The target was a DUF6817 domain-containing protein from a Chloroflexota bacterium.

Target sequence: MTNDTPRPVDALVDFLYSLGTAEIDHTGHDFLTHLRAVHDLLAEHHAGDELAAAGLFHSIYGTEKFQDFCLPLDRRQQVRELIGERAERIAWLNCIMDRSTLDAAVSAALAGEQHLAICDRDGNPPIAVTRKQLRDLAAVHLFDWLEQVERSEFGWDYRRSAYSEMARLVGADAQALHAKVFAREPQDSAQSAAGS

Starting minibinder: MIKKKMKKILKIMIKIVEKKAKNKKFLKKFLREIGKASSDKFDEKKFKNLLRVFIFALKNSSNKKFQKLAKEIEKLLKKAEK

None of these binders was made or assayed, so every structure and binding effect described here is a prediction.

The first mutant, K20E/K22I/F26V/V53P, was predicted to impair binding severely. No reliable complex emerged. In the starting binder, F26 had rested on target A108 and V53 on target T101, while K20 and K22 made no lasting contact. Proline lacks a backbone hydrogen-bond donor, so P53 may have disrupted helix 3. The start remained the working design.

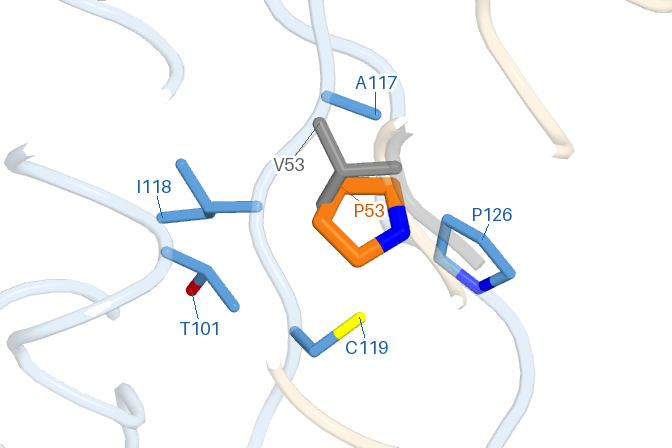
V53P overlaid on the earlier pose near target T101 and I118, with the old side chain gray, the new one orange and target residues blue. The close-ups each come from a single predicted structure, whose polar contacts are dashed; a bond that most other predictions lack is treated as absent in the text.

For L50N/F56T, the predicted effect was strongly negative, again without a dependable pose. Binder L50 had covered target S100 and T101, and F56 had spread across the target's H115, L116, A117, P126 and A128. Polar replacements probably supplied too little nonpolar surface for these patches.

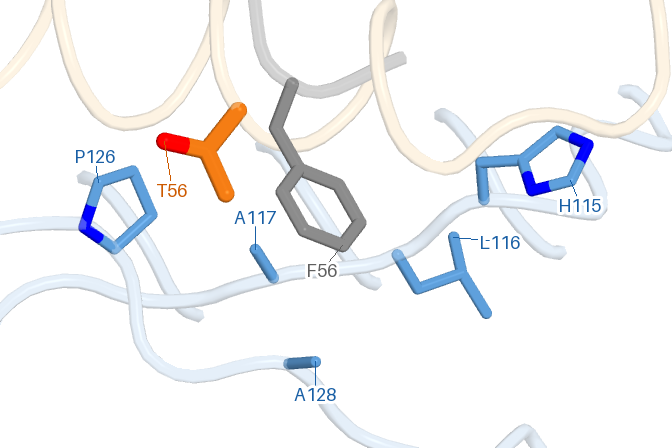
F56T overlaid on the earlier pose beside target H115–A117, P126 and A128.

K22R/K29Q/K46M was predicted to impair binding greatly. In helix 2, Q29 lost the lysine's contact with target S107, whereas M46 still touched target S100 and loop position 22 stayed free. These small differences did not explain so large an effect, although losing two positive charges may have mattered.

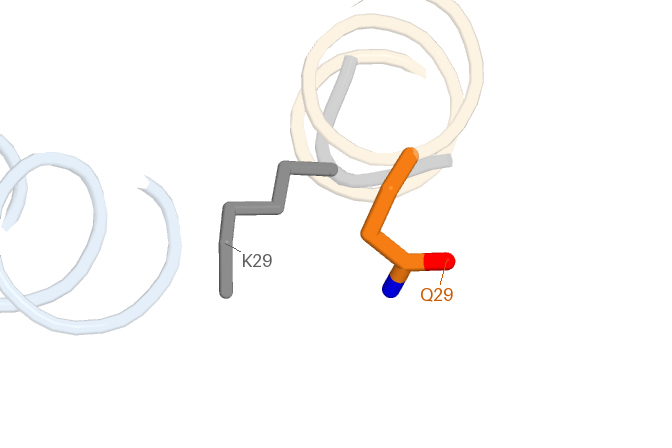
K29Q with the old binder overlaid on the new pose and no target residue near enough to draw.

K45Q/A57I had a positive predicted effect. Binder A57 had touched only target E113, but isoleucine also reached A108 and L116, plausibly filling space that a methyl group left open. Q45 merely grazed target R121 and G123, giving up the lysine's hydrogen bond to the R121 backbone. Elsewhere, binder F26, V53 and S61 gained contacts with target A111, I118 and E113, respectively, while F56 and N60 lost interactions with H115. This mutant became the working design.

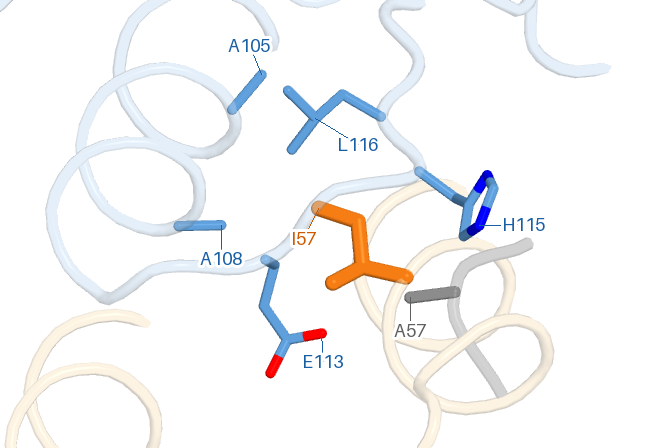
A57I among target A108, E113 and L116.

With R52V/F56N, the predicted effect was sharply negative, and no convincing pose was found. Binder R52 had lain against target P126, and F56 against L116, A117 and A128. Both side chains became shorter, and losing the aromatic ring probably left this largely nonpolar surface poorly covered.

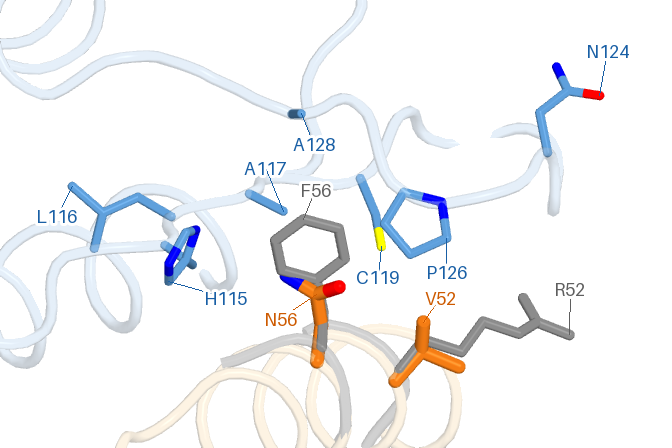
F56N and R52V beside target L116, A117, P126 and A128.

E33Q/F54Y/F56Y was predicted to improve binding. Two previously idle binder positions joined the interface: Q33 hydrogen-bonded to the backbone of target S100, and Y54 settled against target A104. Unlike glutamate, glutamine can donate a hydrogen bond to a carbonyl. Y56 kept an aromatic ring on target L116 and A117, exchanging A128 for P126. Binder V53 gained target C119, though F30 left A104 and L50 left T101. No single replacement could be credited, and all three entered the working design.

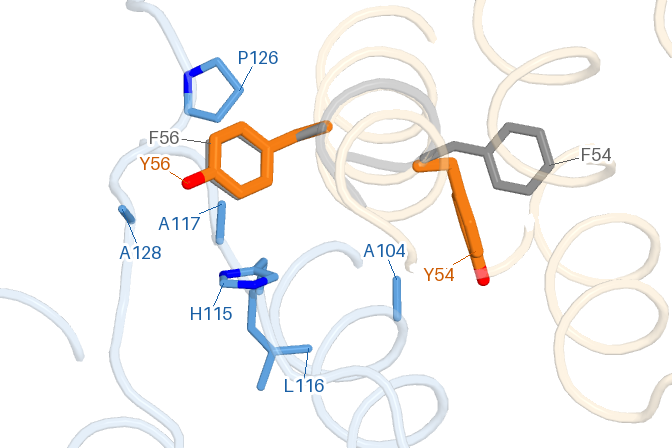
F56Y and F54Y with target A104, L116, A117 and P126.

The predicted effect of Q33N/L50A was negative. Binder N33, one methylene shorter, no longer bonded to the backbone of target S100. A50 gave up the leucine's packing against that residue and only brushed T101. Both side chains appeared too short to reach their partners.

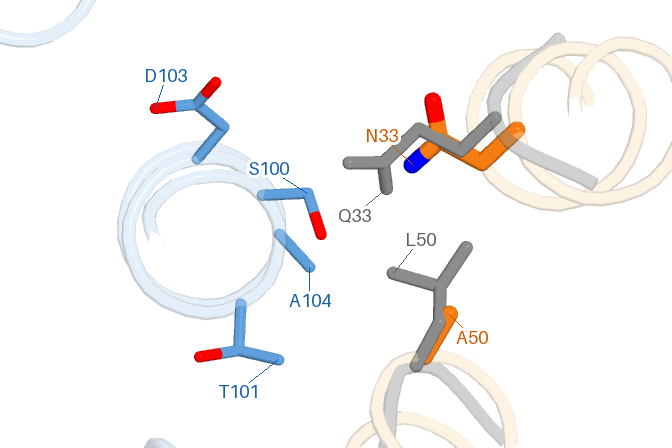
L50A and Q33N near target S100, T101, D103 and A104.

K29E/L50M/N60G/F66P was predicted to impair binding. Binder K29 had by then formed a salt bridge with target E165, which the charge reversal removed. G60 kept little of the asparagine's contact with target H115, P66 lost a faint touch on E113, and Q33 lost its hydrogen bond. M50 extended from target S100 to T101 and A104, but any benefit was outweighed, perhaps partly because glycine and proline destabilize helices.

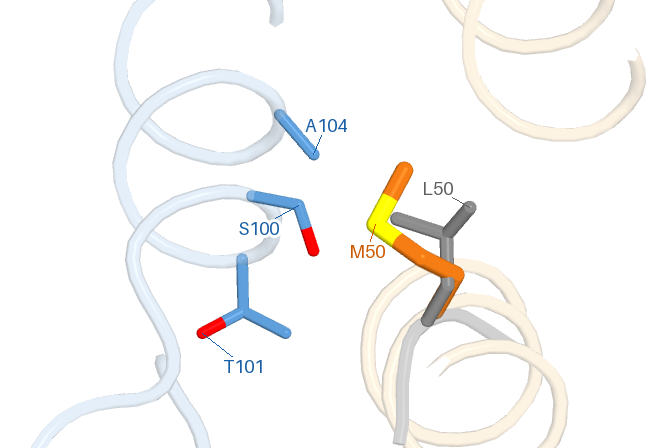
L50M beside target S100, T101 and A104.

K46R/V53N/F66K also had a negative predicted effect. Binder R46 preserved the salt bridges that K46 now made with target E64 and D98, and K66 added one with E113. N53 kept target T101 and C119 but traded packing against A117 and I118 for a hydrogen bond to the A117 backbone. Burying an amide in place of valine may have cost more than the new bonds returned. Binder Q33 and R52 also lost contacts.

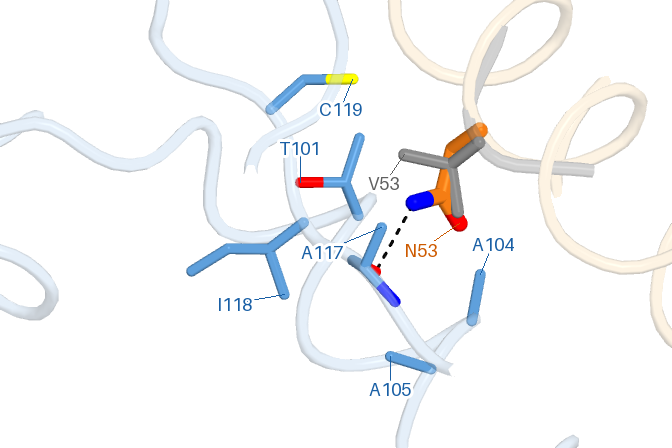
V53N among target T101, A117, I118 and C119.

F26Y/S61K was predicted to impair binding. Binder Y26 retained target A108 and A111 and added a hydrogen bond to E113, while K61 turned the serine's hydrogen bond with E113 into a salt bridge. However, binder V53 lost target A117 and C119, and Q33 lost its bond to S100. Polar gains at the edge apparently did not repay looser contact at the center.

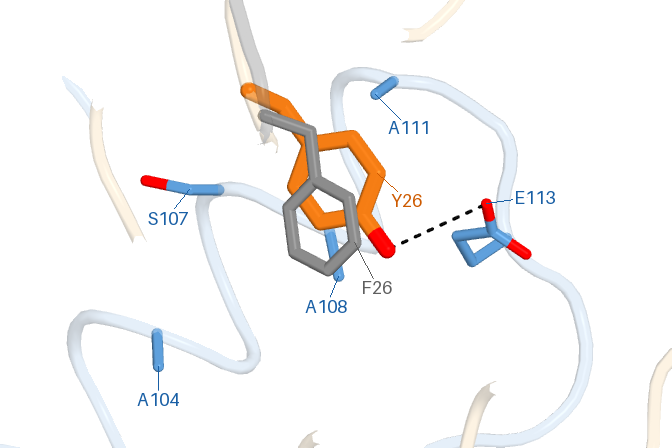
F26Y beside target A108, A111 and E113.

For K3E/E18K/A21F/K24S, the predicted effect was positive. These binder positions, in helix 1 and the following loop, had no steady target contact before or after, and Q33 even lost its bond to target S100. The contacts did not explain the gain, which might have reflected the binder's own fold. All four replacements joined the working design.

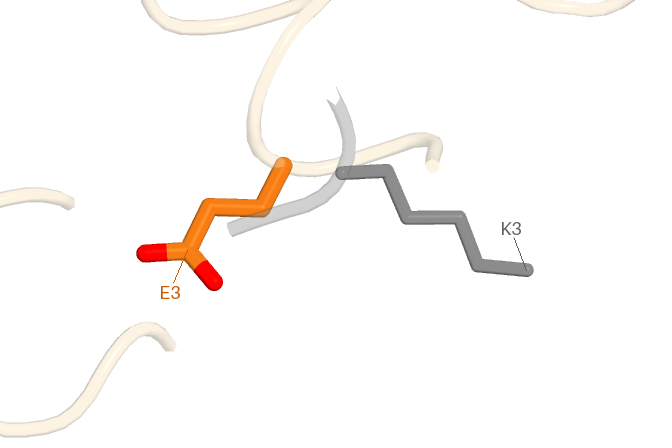
K3E with the old binder overlaid on the new pose and no target residue within drawing range.

F26E/F66Y was predicted to impair binding substantially. Binder E26 kept target A111 but lost A108 and placed a negative charge near target E113, making repulsion a likely contributor. Y66 only skimmed E113, as phenylalanine had, and binder V53 lost target A117.

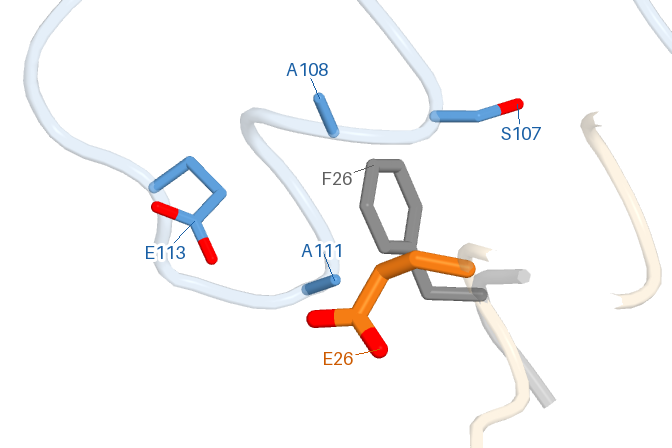
F26E near target A108, A111 and E113.

The predicted effect of Q45E/Y56K was strongly negative, with no trustworthy pose. Binder Q45 had only grazed the target, whereas Y56 had covered target H115, L116 and A117. The flexible, charged lysine was therefore the likelier cause, being a poor substitute for a flat ring.

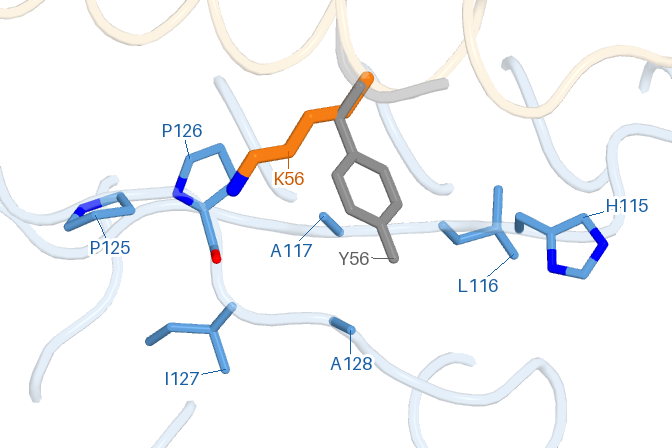
Y56K overlaid on the earlier pose beside target H115–A117 and P126.

F26V/N60R was predicted to improve binding. The smaller V26 kept target A111 and released A108, which binder F30 took up, while R60 lay against target H115 as asparagine had. Binder Q33 gained a hydrogen bond to the target's D103 backbone, although V53 lost A117 and Y56 lost H115. Helix 2 may have seated better. Both replacements were kept in the working design, suggesting that F26V had not been the main problem in the first mutant.

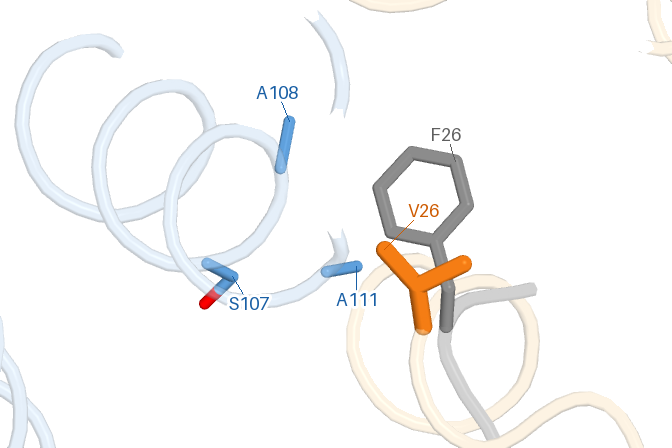
F26V beside target S107, A108 and A111.

K46Q/N49F/Y56F/I57P had a large negative predicted effect and yielded no reliable complex. The replacements removed the charge with which binder K46 engaged target E64 and D98, and the amide with which N49 bonded to D98 and the D120 backbone. They also put proline into helix 3, where I57 had met target A108, E113 and L116. Y56F merely restored a previously tolerated residue and seemed the least likely cause.

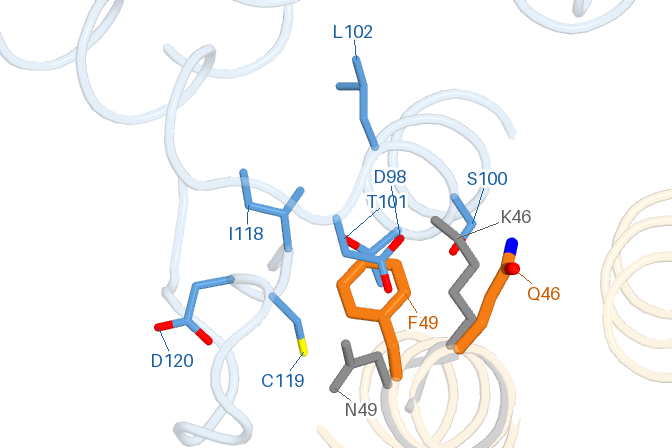
N49F and K46Q overlaid on the earlier pose near target D98, C119 and D120.

Q33R/K46Y/N49S was predicted to impair binding severely. Binder R33 kept target A104 and S107 and gained a salt bridge with E165, but lost the bond to the D103 backbone. Y46 leaned on target D98 without either salt bridge, and S49 kept C119 but neither hydrogen bond. One new ion pair apparently could not replace the polar network around D98.

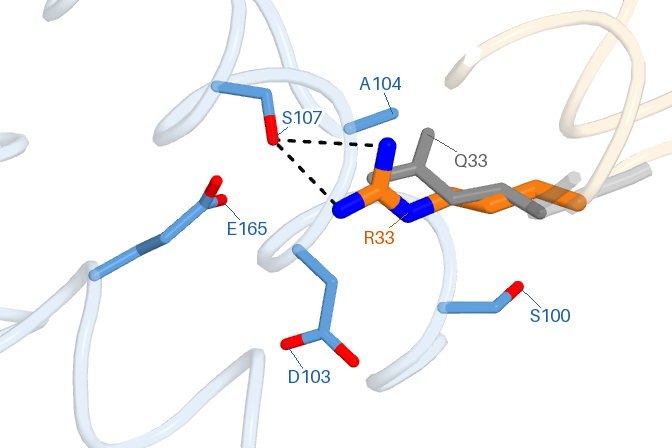
Q33R among target D103, A104, S107 and E165.

For L50Q/R52V/Y56W, the predicted effect was markedly negative. Binder W56 added target H115 and A128 to the tyrosine's contacts. Meanwhile, Q50 gained a hydrogen bond to the target's S100 backbone but lost T101, and V52 kept P126 but lost the arginine's bond to the G123 backbone. Binder Q33 lost its D103 bond and A104 contact. The broader ring did not offset these losses and may itself have shifted the fit.

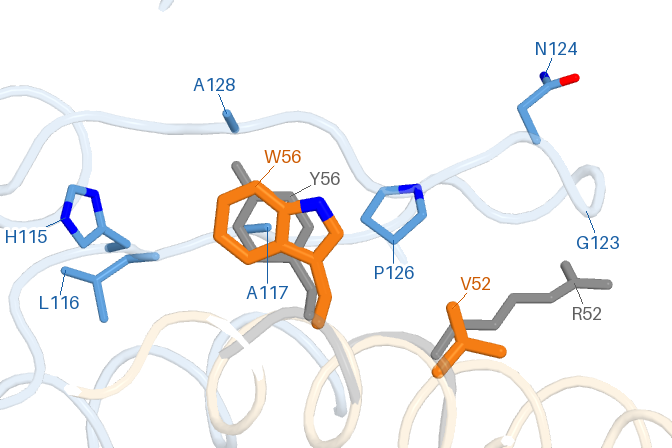
Y56W and R52V near target H115–A117, G123, P126 and A128.

The best design overall was the working design reached with F26V/N60R. It carried K3E/E18K/A21F/K24S/F26V/E33Q/K45Q/F54Y/F56Y/A57I/N60R, had a confidently modelled interface and was predicted to bind far better than the start.

Final sequence: MIEKKMKKILKIMIKIVKKKFKNSKVLKKFLRQIGKASSDKFDEQKFKNLLRVYIYILKRSSNKKFQKLAKEIEKLLKKAEK

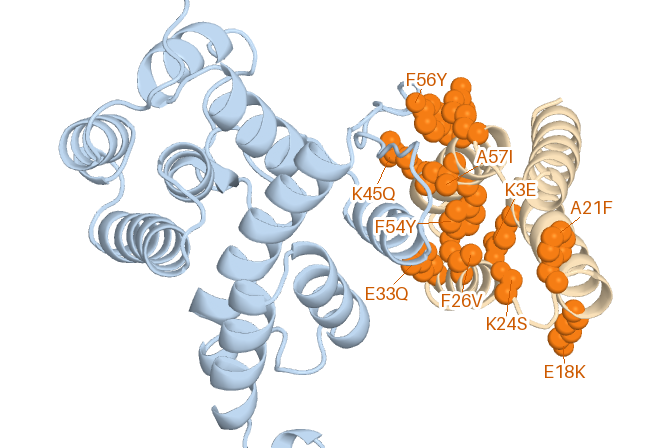
The final complex, with the target pale blue, the binder pale orange and side chains differing from the start as orange spheres.

Because replacements always came in groups, the preferences at individual positions remained inferences. The predictions favored an intact helix 3 with a largely nonpolar face: binder L50 on target S100 and T101, V53 on T101 and I118, Y54 on A104, and I57 on A108, E113 and L116. Position 56 favored tyrosine or phenylalanine against target L116, A117 and P126. Beside this face, the preferred polar anchors were a positive charge at binder position 46 for target E64 and D98, N49 for D98 and the D120 backbone, and R52 for the G123 backbone.

On helix 2, the predictions favored nonpolar V26 and F30 over target A111 and A108, K29 opposite E165, and glutamine at 33 reaching D103 and S107. At the edges, binder Q45, R60 and S61 met target R121, H115 and E113, respectively. The predictions disfavored proline in helix 3, small or polar side chains at 50, 53 and 56, acidic residues at 26 or 29, and extra peripheral bonds gained at the expense of central packing.